User: The target is a universal stress protein from Fictibacillus, possibly one domain of it: MNVYKNILVAVDGSKGAETAFDRAVAVALRNEASLMLAHVIESSLNIPREYSGGLRTQSIEKSEAWADQLLNNFKIKAIERGVKDVRTKIAMGTPKVEIIKGIAPFNSTDLIICGATGTNALQRIFIGSVSEYISRNASCDVLIVRE

The starting design is an antibody Fv: VH: DVQLQESGPSLVKPSQTLSLTCSVTGDSIRYNEWSWIRKFPGNRLEYMGYVDNGGDAKYNPSLKSRISITRDTSKNQYYLDLNSVTTEDTATYYCANGEGTYWGQGTLVTVSA VL: DIVLTQSPATLSVTPGNSVSLSCRASQSIRNSLHWYQQKSHESPRLLIKAASERASGIPSRFSGSGSGTDFTLSINSVETEDFGMYFCQQIYSTLKTFGGGTKLEIK

Predicted complex (target, then binder):
């Protein structure tokens, strides 16, 4: 029996995200589920959203380009492994909030998959703050993947 | 405040391509999914498809290979092309964000000889 | 394909009375259902998301309930501005199909 239909995996450039992605593909194939690959660009706290200017605009453009490349690389890998419905989502804001409130509800997400740690390798034994927040506050199942 | 506005011809001849533009202000189209929906005479809504964050599109199978949805992030616009139209394609066409929280005002397109 | 069947097709009501509109899905969609209102010459307006959560700015006389396959939109004490079309939409699959609509009209 297929339990999940709409899987969301939160990714960044970390090894934890790669491990979470590999698990998400396996779960999606087993459940014949759609896969949403999400990245949240952490917004600059000191720069207003509507601020125009060279430095803010360049920083946002670089983050967008990096996120596009990251997500496209994962999307290609998921499609090559046989996932039939793969989508990507970039959001801007606080990662833990955007995943739970900004992406998952509007994707009809029934499983969130994330790595135990993000880009901070020193936390391999402990669950990172983003993954801890998601597991405590999500309204659907959460799978935290250890390396 | 996000605003969407459809533009394009109001009359298209059968067998031609219907081309519409959705112009978005107040947010970047890079961060969301962007949909086309149409309402037929008789009040039936049909979800036509969307373009995602990466510029890839997914289409309602009932439209087969007649439909193309594309975007231009530099203009903050996305587009609908519907090929080989017939009188059955006469409808009010809406653009909307993926969440359904923002809609354009709609544009009536009549397909008639 | 997820098919949404709305009933009744037309509902006549005197302002001040309460009504319920039904939407039935051809398979379980959990709570992945939106409700929209569309008045004449207007764009659709999101009323209820995720089966039961009112969208921003929606009056409390609108409420949604149900899960799985059977969903209900309730309007308590219908007001004259409430007449028009009501649509359900499933968001469980990526191609987010609509129901056929219920027309709410003055009795």
């Amino acid at each position: 029996m297929n339990v999940y239909k709409n899987i969301l995996v939160a990714v960044d450039g970390s090894k934890g995200a790669e491990t979470a992605f590999d698990r998400a593909v396996a779960v999606a194939l087993r459940n014949e589920a759609s896969l949403m690959l999400a990245h949240v660009i952490e917004s600059s706290l000191n720069i207003p959203r509507e601020y125009s200017g060279g430095l803010r605009t360049q920083s946002i453009e670089k983050s967008e380009a990096w996120a596009d490349q990251l997500l496209n690389n994962f999307k290609i890998k998921a499609i090559e492994r046989g996932v039939k419905d793969v989508r990507t989502k970039i959001a801007m804001g606080t990662p833990k909030v955007e995943i739970i409130k900004g992406i998952a509800p509007f994707n009809s997400t029934d499983l969130i998959i994330c790595g135990a740690t993000g880009t901070n390798a020193l936390q391999r034994i402990f669950i990172g703050s983003v993954s801890e927040y998601i597991s405590r506050n999500a309204s659907c199942d959460v799978l935290i993947v250890r390396e | 405040d996000v605003q969407l506005q459809e533009s394009g011809p109001s009359l298209v001849k059968p067998s031609q391509t219907l081309s519409l533009t959705c112009s978005v202000t107040g947010d970047s189209i890079r961060y969301n999914e962007w949909s086309w929906i149409r309402k037929f005479p008789g009040n039936r809504l049909e979800y036509m498809g969307y373009v995602d964050n990466g510029g890839d599109a997914k289409y309602n199978p009932s439209l087969k290979s007649r439909i193309s949805i594309t975007r231009d992030t530099s203009k903050n616009q996305y587009y609908l092309d519907l090929n080989s139209v017939t009188t059955e394609d006469t409808a009010t066409y809406y653009c909307a964000n993926g969440e359904g929280t923002y809609w354009g005002q709609g544009t009536l397109v009549t397909v008639s000889a | 394909d997820i098919v949404l069947t709305q009933s009744p097709a037309t509902l006549s009501v005197t302002p001040g009375n309460s009504v319920s509109l039904s939407c039935r899905a051809s398979q379980s969609i959990r709570n992945s259902l939106h409700w929209y209102q569309q008045k004449s010459h207007e764009s659709p307006r999101l009323l209820i998301k995720a089966a039961s959560e009112r969208a921003s700015g929606i009056p409390s006389r609108f409420s949604g309930s149900g899960s799985g396959t059977d969903f209900t939109l309730s309007i308590n004490s219908v007001e004259t501005e409430d007449f028009g079309m009501y649509f359900c939409q499933q968001i469980y699959s990526t191609l987010k199909t609509f129901g056929g609509g219920t027309k709410l009209e003055i009795k």

How does it sit?

Advisor: Every structure and outcome here is a computed prediction, with no laboratory measurement behind it. Numbering is sequential along each chain, and residues not marked heavy or light are the target's.

The heavy chain lies against the strand around R87 to M92 and reaches helix residues E64, D68, K75 and F106. The light chain meets K5, N6, D85 and the loop carrying S108 and D110. This design is our first template.

User: What does heavy N53L do?

Advisor: It comes out far behind in the prediction. The asparagine rests against K89 and I90, while leucine leaves no reliable pose. A bulkier, nonpolar side chain may fit poorly beside this strand.

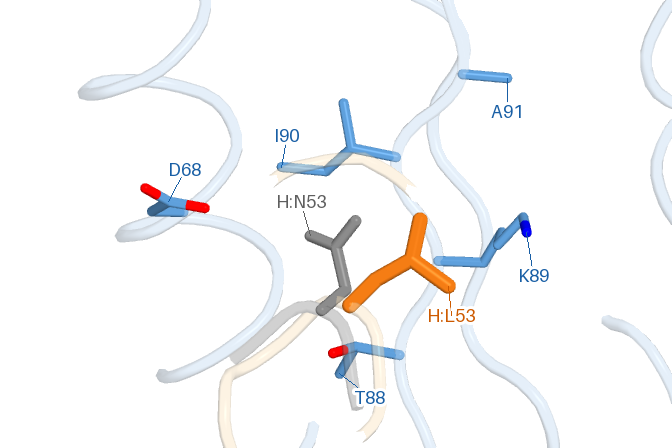
Heavy N53L, overlaid on the template's pose, with the old side chain gray, the new one orange and target D68 and T88 to A91 blue. Only one of the repeated predictions is pictured each time, with dashes for its possible hydrogen bonds; a bond that most other predictions lack is treated as absent in the text.

User: And heavy D52E + light R30K?

Advisor: Predicted affinity is lower. In the template, heavy D52 forms a salt bridge with K75, and light R30 touches D110 and hydrogen-bonds to the V3 backbone. The variant's pose is uncertain. Both charges survive, so geometry may matter, but neither swap can be singled out.

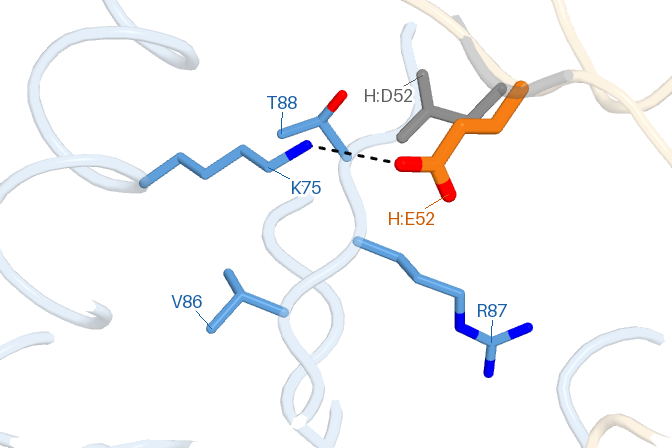
Heavy D52E with target K75 and V86 to T88.

User: What about light T94H?

Advisor: It is expected to hurt. Threonine hydrogen-bonds to D85 and lies against R87. Histidine gives no dependable pose, perhaps because its ring crowds that spot.

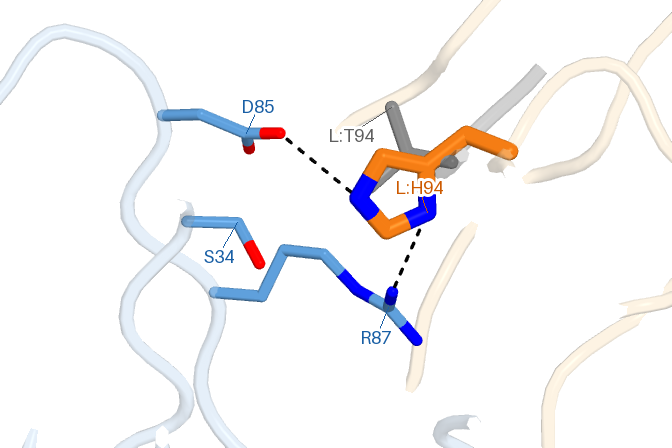
Light T94H with target S34, D85 and R87.

User: How does heavy E99P + light R30S fare?

Advisor: The modelled interface deteriorates sharply, with no settled pose. The pair replaces heavy E99, which leans on F106, and light R30, which reaches V3 and D110. Proline may distort CDR-H3, or serine may be too short.

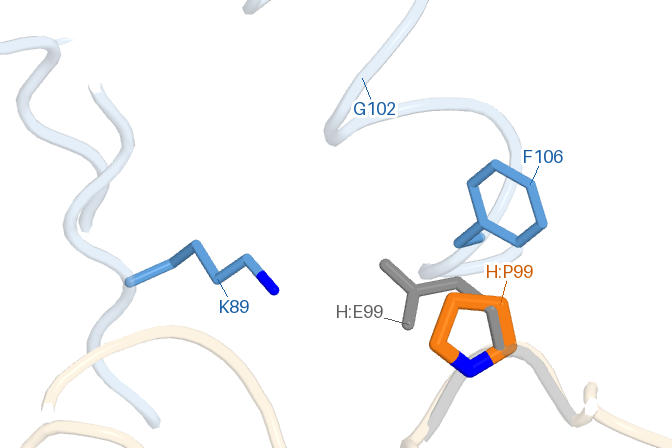
Heavy E99P, overlaid on the template's pose, with target K89, G102 and F106.

User: Heavy R30I + heavy D56N?

Advisor: This variant comes out behind in the prediction and cannot be placed confidently. Heavy R30 pairs with E64 and D68, and heavy D56 with K75. Neutral replacements cannot form those salt bridges, a plausible cost that cannot be split between them.

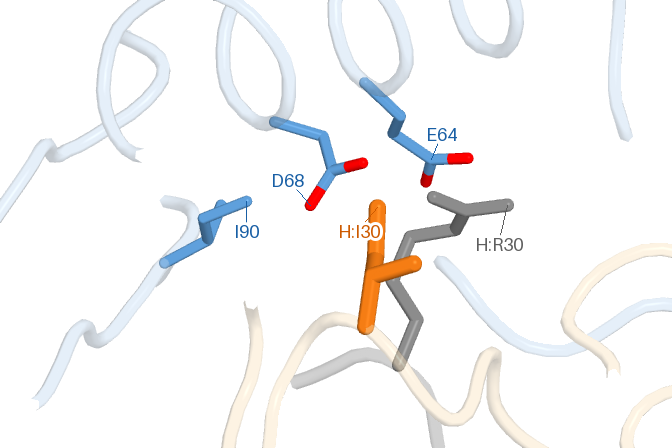
Heavy R30I with target E64, D68 and I90.

User: What happens with heavy N53Y + light S32N?

Advisor: It is predicted to destabilize the complex severely, leaving the pose unresolved. The swaps alter the heavy contact with K89 and I90 and the light hydrogen bond to S108. Crowding at heavy 53 would fit the leucine result, though the light swap may contribute.

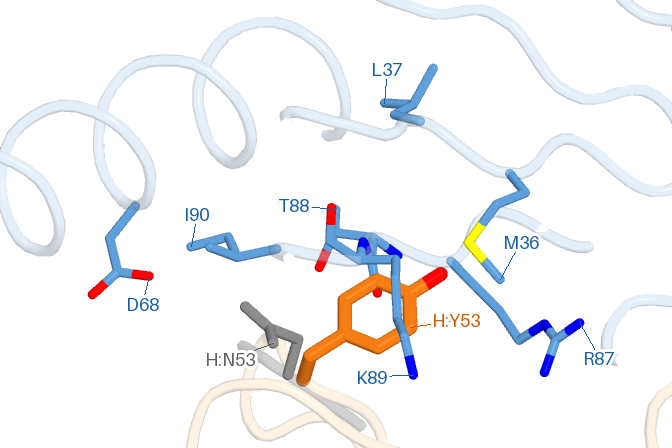
Heavy N53Y, overlaid on the template's pose, with target residues including T88, K89 and I90.

User: And heavy E99Y?

Advisor: Predicted affinity is much lower. Tyrosine might seem a natural replacement for a glutamate touching F106, yet no credible pose emerges. The contacts do not explain why.

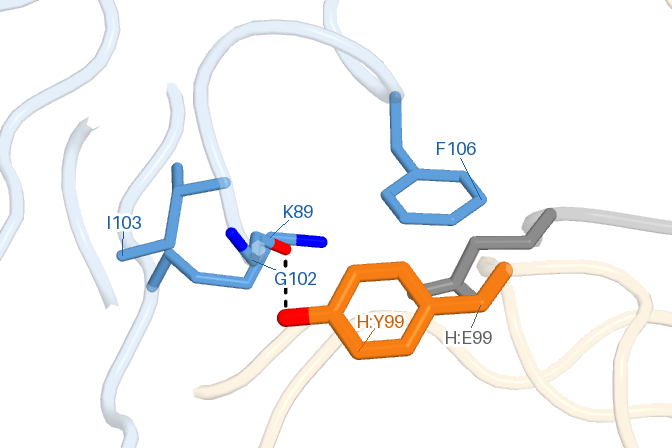
Heavy E99Y with target K89, G102, I103 and F106.

User: What does heavy Y50W do?

Advisor: The modelled interface improves. Tyrosine lies against R87, whereas tryptophan reaches F106, probably helped by its broader ring. Heavy E33 moves its salt bridge from R87 to K89 and also touches F106, and light K96 no longer sits near the like-charged R87. This variant becomes the template.

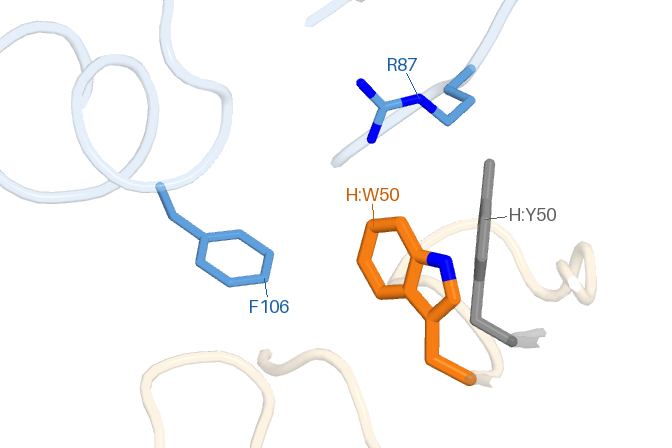
Heavy Y50W with target R87 and F106.

User: How about light S32W + light I91R?

Advisor: The pair comes out ahead in the prediction. Light W32 trades serine's hydrogen bond to S108 for packing against P105 and S108, while light R91 keeps the backbone hydrogen bond to S108. Light Y92 gains a hydrogen bond to D110, although light K96 nears R87 again. Covering P105 with a ring could be the benefit, but neither swap is tested alone. Both join the template.

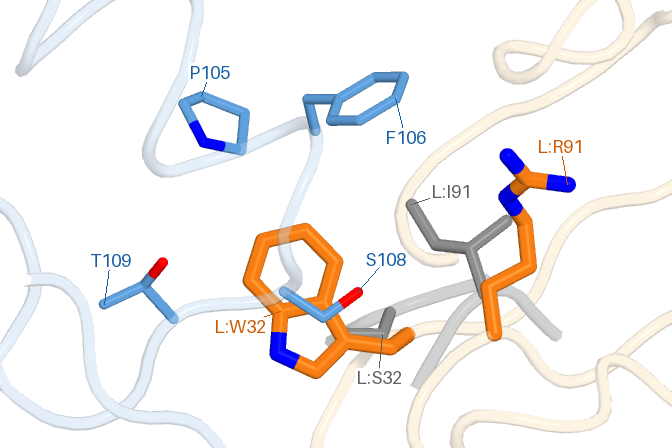
Light S32W + light I91R with target P105, F106, S108 and T109.

User: Heavy Y31G + light W32H?

Advisor: That is expected to hurt badly, and no trustworthy pose remains. Heavy Y31 touches R49, E64 and I90 and hydrogen-bonds to E64, while light W32 covers P105 and S108. Removing one ring and shrinking the other probably sacrifices too much packing.

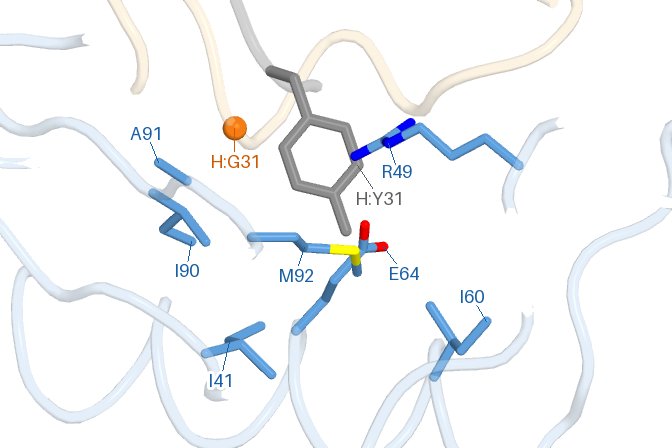
Heavy Y31G with target residues including R49, E64, I90 and M92.

User: What about light Y92K?

Advisor: It falls far behind in the prediction. Tyrosine lies against K5 and D110, hydrogen-bonding to D110 and, through its backbone, to N6. Lysine makes only a backbone hydrogen bond to S108. The pose shifts, and heavy D56 loses its salt bridge with K75, suggesting that the ring helps anchor the whole Fv.

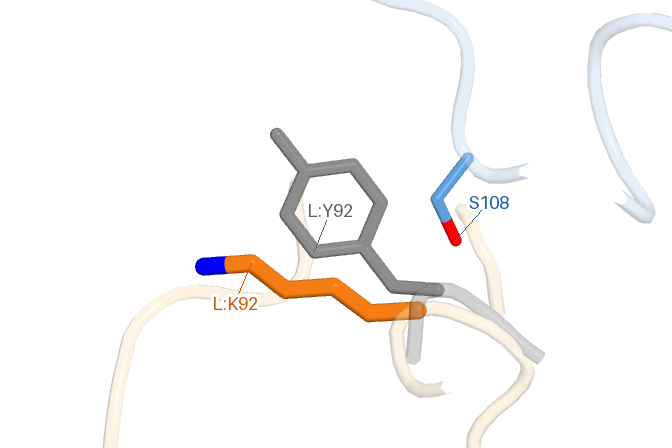
Light Y92K with target S108, the template overlaid on the new pose.

User: And heavy N53S + light R54L?

Advisor: Predicted affinity is higher. Like the asparagine, heavy S53 touches K89 and hydrogen-bonds to the I90 backbone, but it adds packing on I90 and a backbone-to-backbone hydrogen bond with T88. Heavy N32 gains a similar bond with I90, while light Y92 lets go of K5 and N6. Light 54 has no lasting target contact either way. Serine may let the loop settle against the strand, though its effect is not isolated. The template takes both swaps.

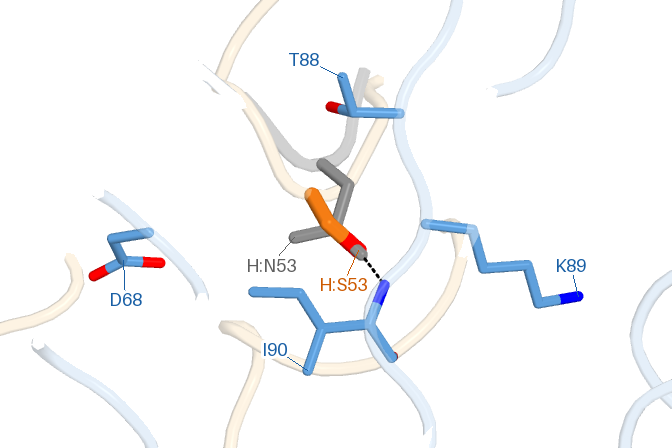
Heavy N53S with target D68, T88, K89 and I90.

User: What does light K96P do?

Advisor: It is predicted to stabilize the complex. Lysine touches F106 and hydrogen-bonds to its backbone, while proline makes no persistent contact, so the gain seems indirect. Heavy D52 gains a hydrogen bond to T88, and heavy D27 a salt bridge with R49. Stiffening CDR-L3 or removing a positive charge near R87 might be responsible. This is the new template.

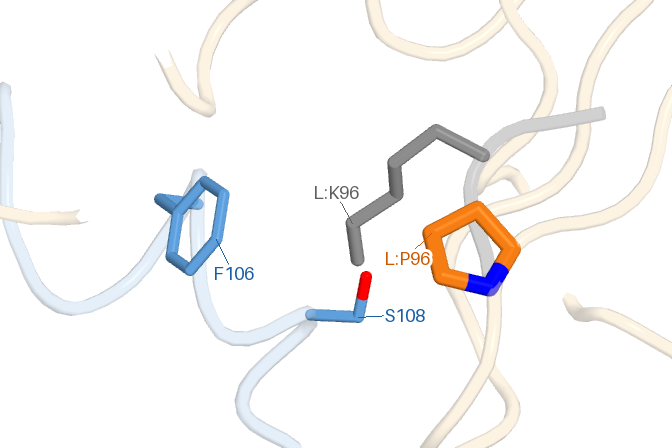
Light K96P with target F106 and S108.

User: How does heavy D52Q fare?

Advisor: The modelled interface deteriorates greatly. Aspartate hydrogen-bonds to T88 and its backbone, whereas glutamine merely rests on R87. Heavy N32 also loses its hold on K89 and I90. Together with the earlier glutamate variant, this suggests that a longer side chain fits poorly.

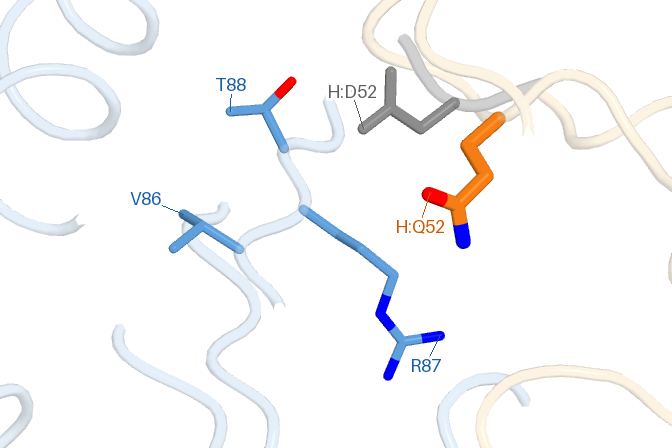
Heavy D52Q with target V86, R87 and T88.

User: And heavy G54H?

Advisor: Predicted affinity is far lower. Glycine's backbone hydrogen-bonds to T88, while histidine touches N72 instead, and heavy S53 loses its own bond to T88. The added side chain probably pushes the loop off the strand.

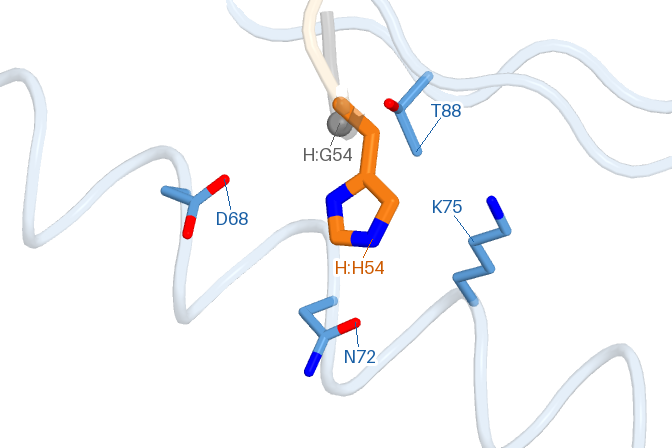
Heavy G54H with target D68, N72, K75 and T88.

User: Which design is best overall, and what does this target want?

Advisor: The best carries heavy Y50W + N53S and light S32W + R54L + I91R + K96P. It comes out far ahead of the start in the prediction, with a confidently modelled interface: VH: DVQLQESGPSLVKPSQTLSLTCSVTGDSIRYNEWSWIRKFPGNRLEYMGWVDSGGDAKYNPSLKSRISITRDTSKNQYYLDLNSVTTEDTATYYCANGEGTYWGQGTLVTVSA VL: DIVLTQSPATLSVTPGNSVSLSCRASQSIRNWLHWYQQKSHESPRLLIKAASELASGIPSRFSGSGSGTDFTLSINSVETEDFGMYFCQQRYSTLPTFGGGTKLEIK

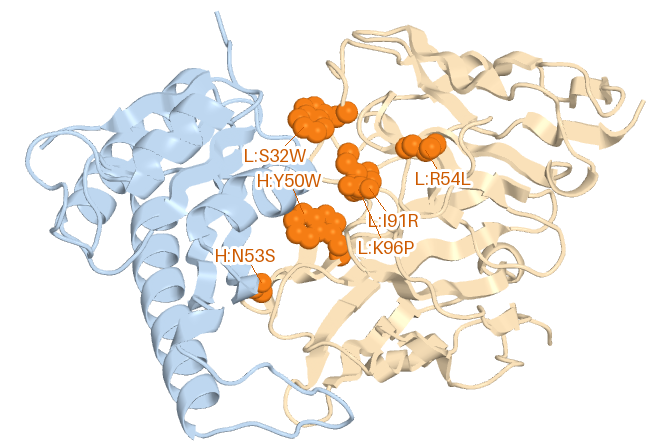
The final complex, target pale blue and binder pale orange, with changed side chains as orange spheres.

The predictions favor a close fit to the T88 to I90 strand, with short residues at heavy D52, S53 and G54 making hydrogen bonds there. Around it, they favor aromatic rings: heavy Y31 on E64, I90 and M92, heavy W50 on R87, light W32 on P105, and light Y92 between K5 and D110.

The preferred design also matches charges, pairing heavy R30 with E64 and D68, heavy E33 with K89, and heavy D56 with K75. It keeps compact, polar light T94 beside D85, and proline rather than lysine at light 96. The predictions argue against added bulk at heavy 52 to 54 or light 94, replacing heavy E99 with tyrosine or proline, and giving up those rings or salt bridges, though some of that evidence comes from paired swaps.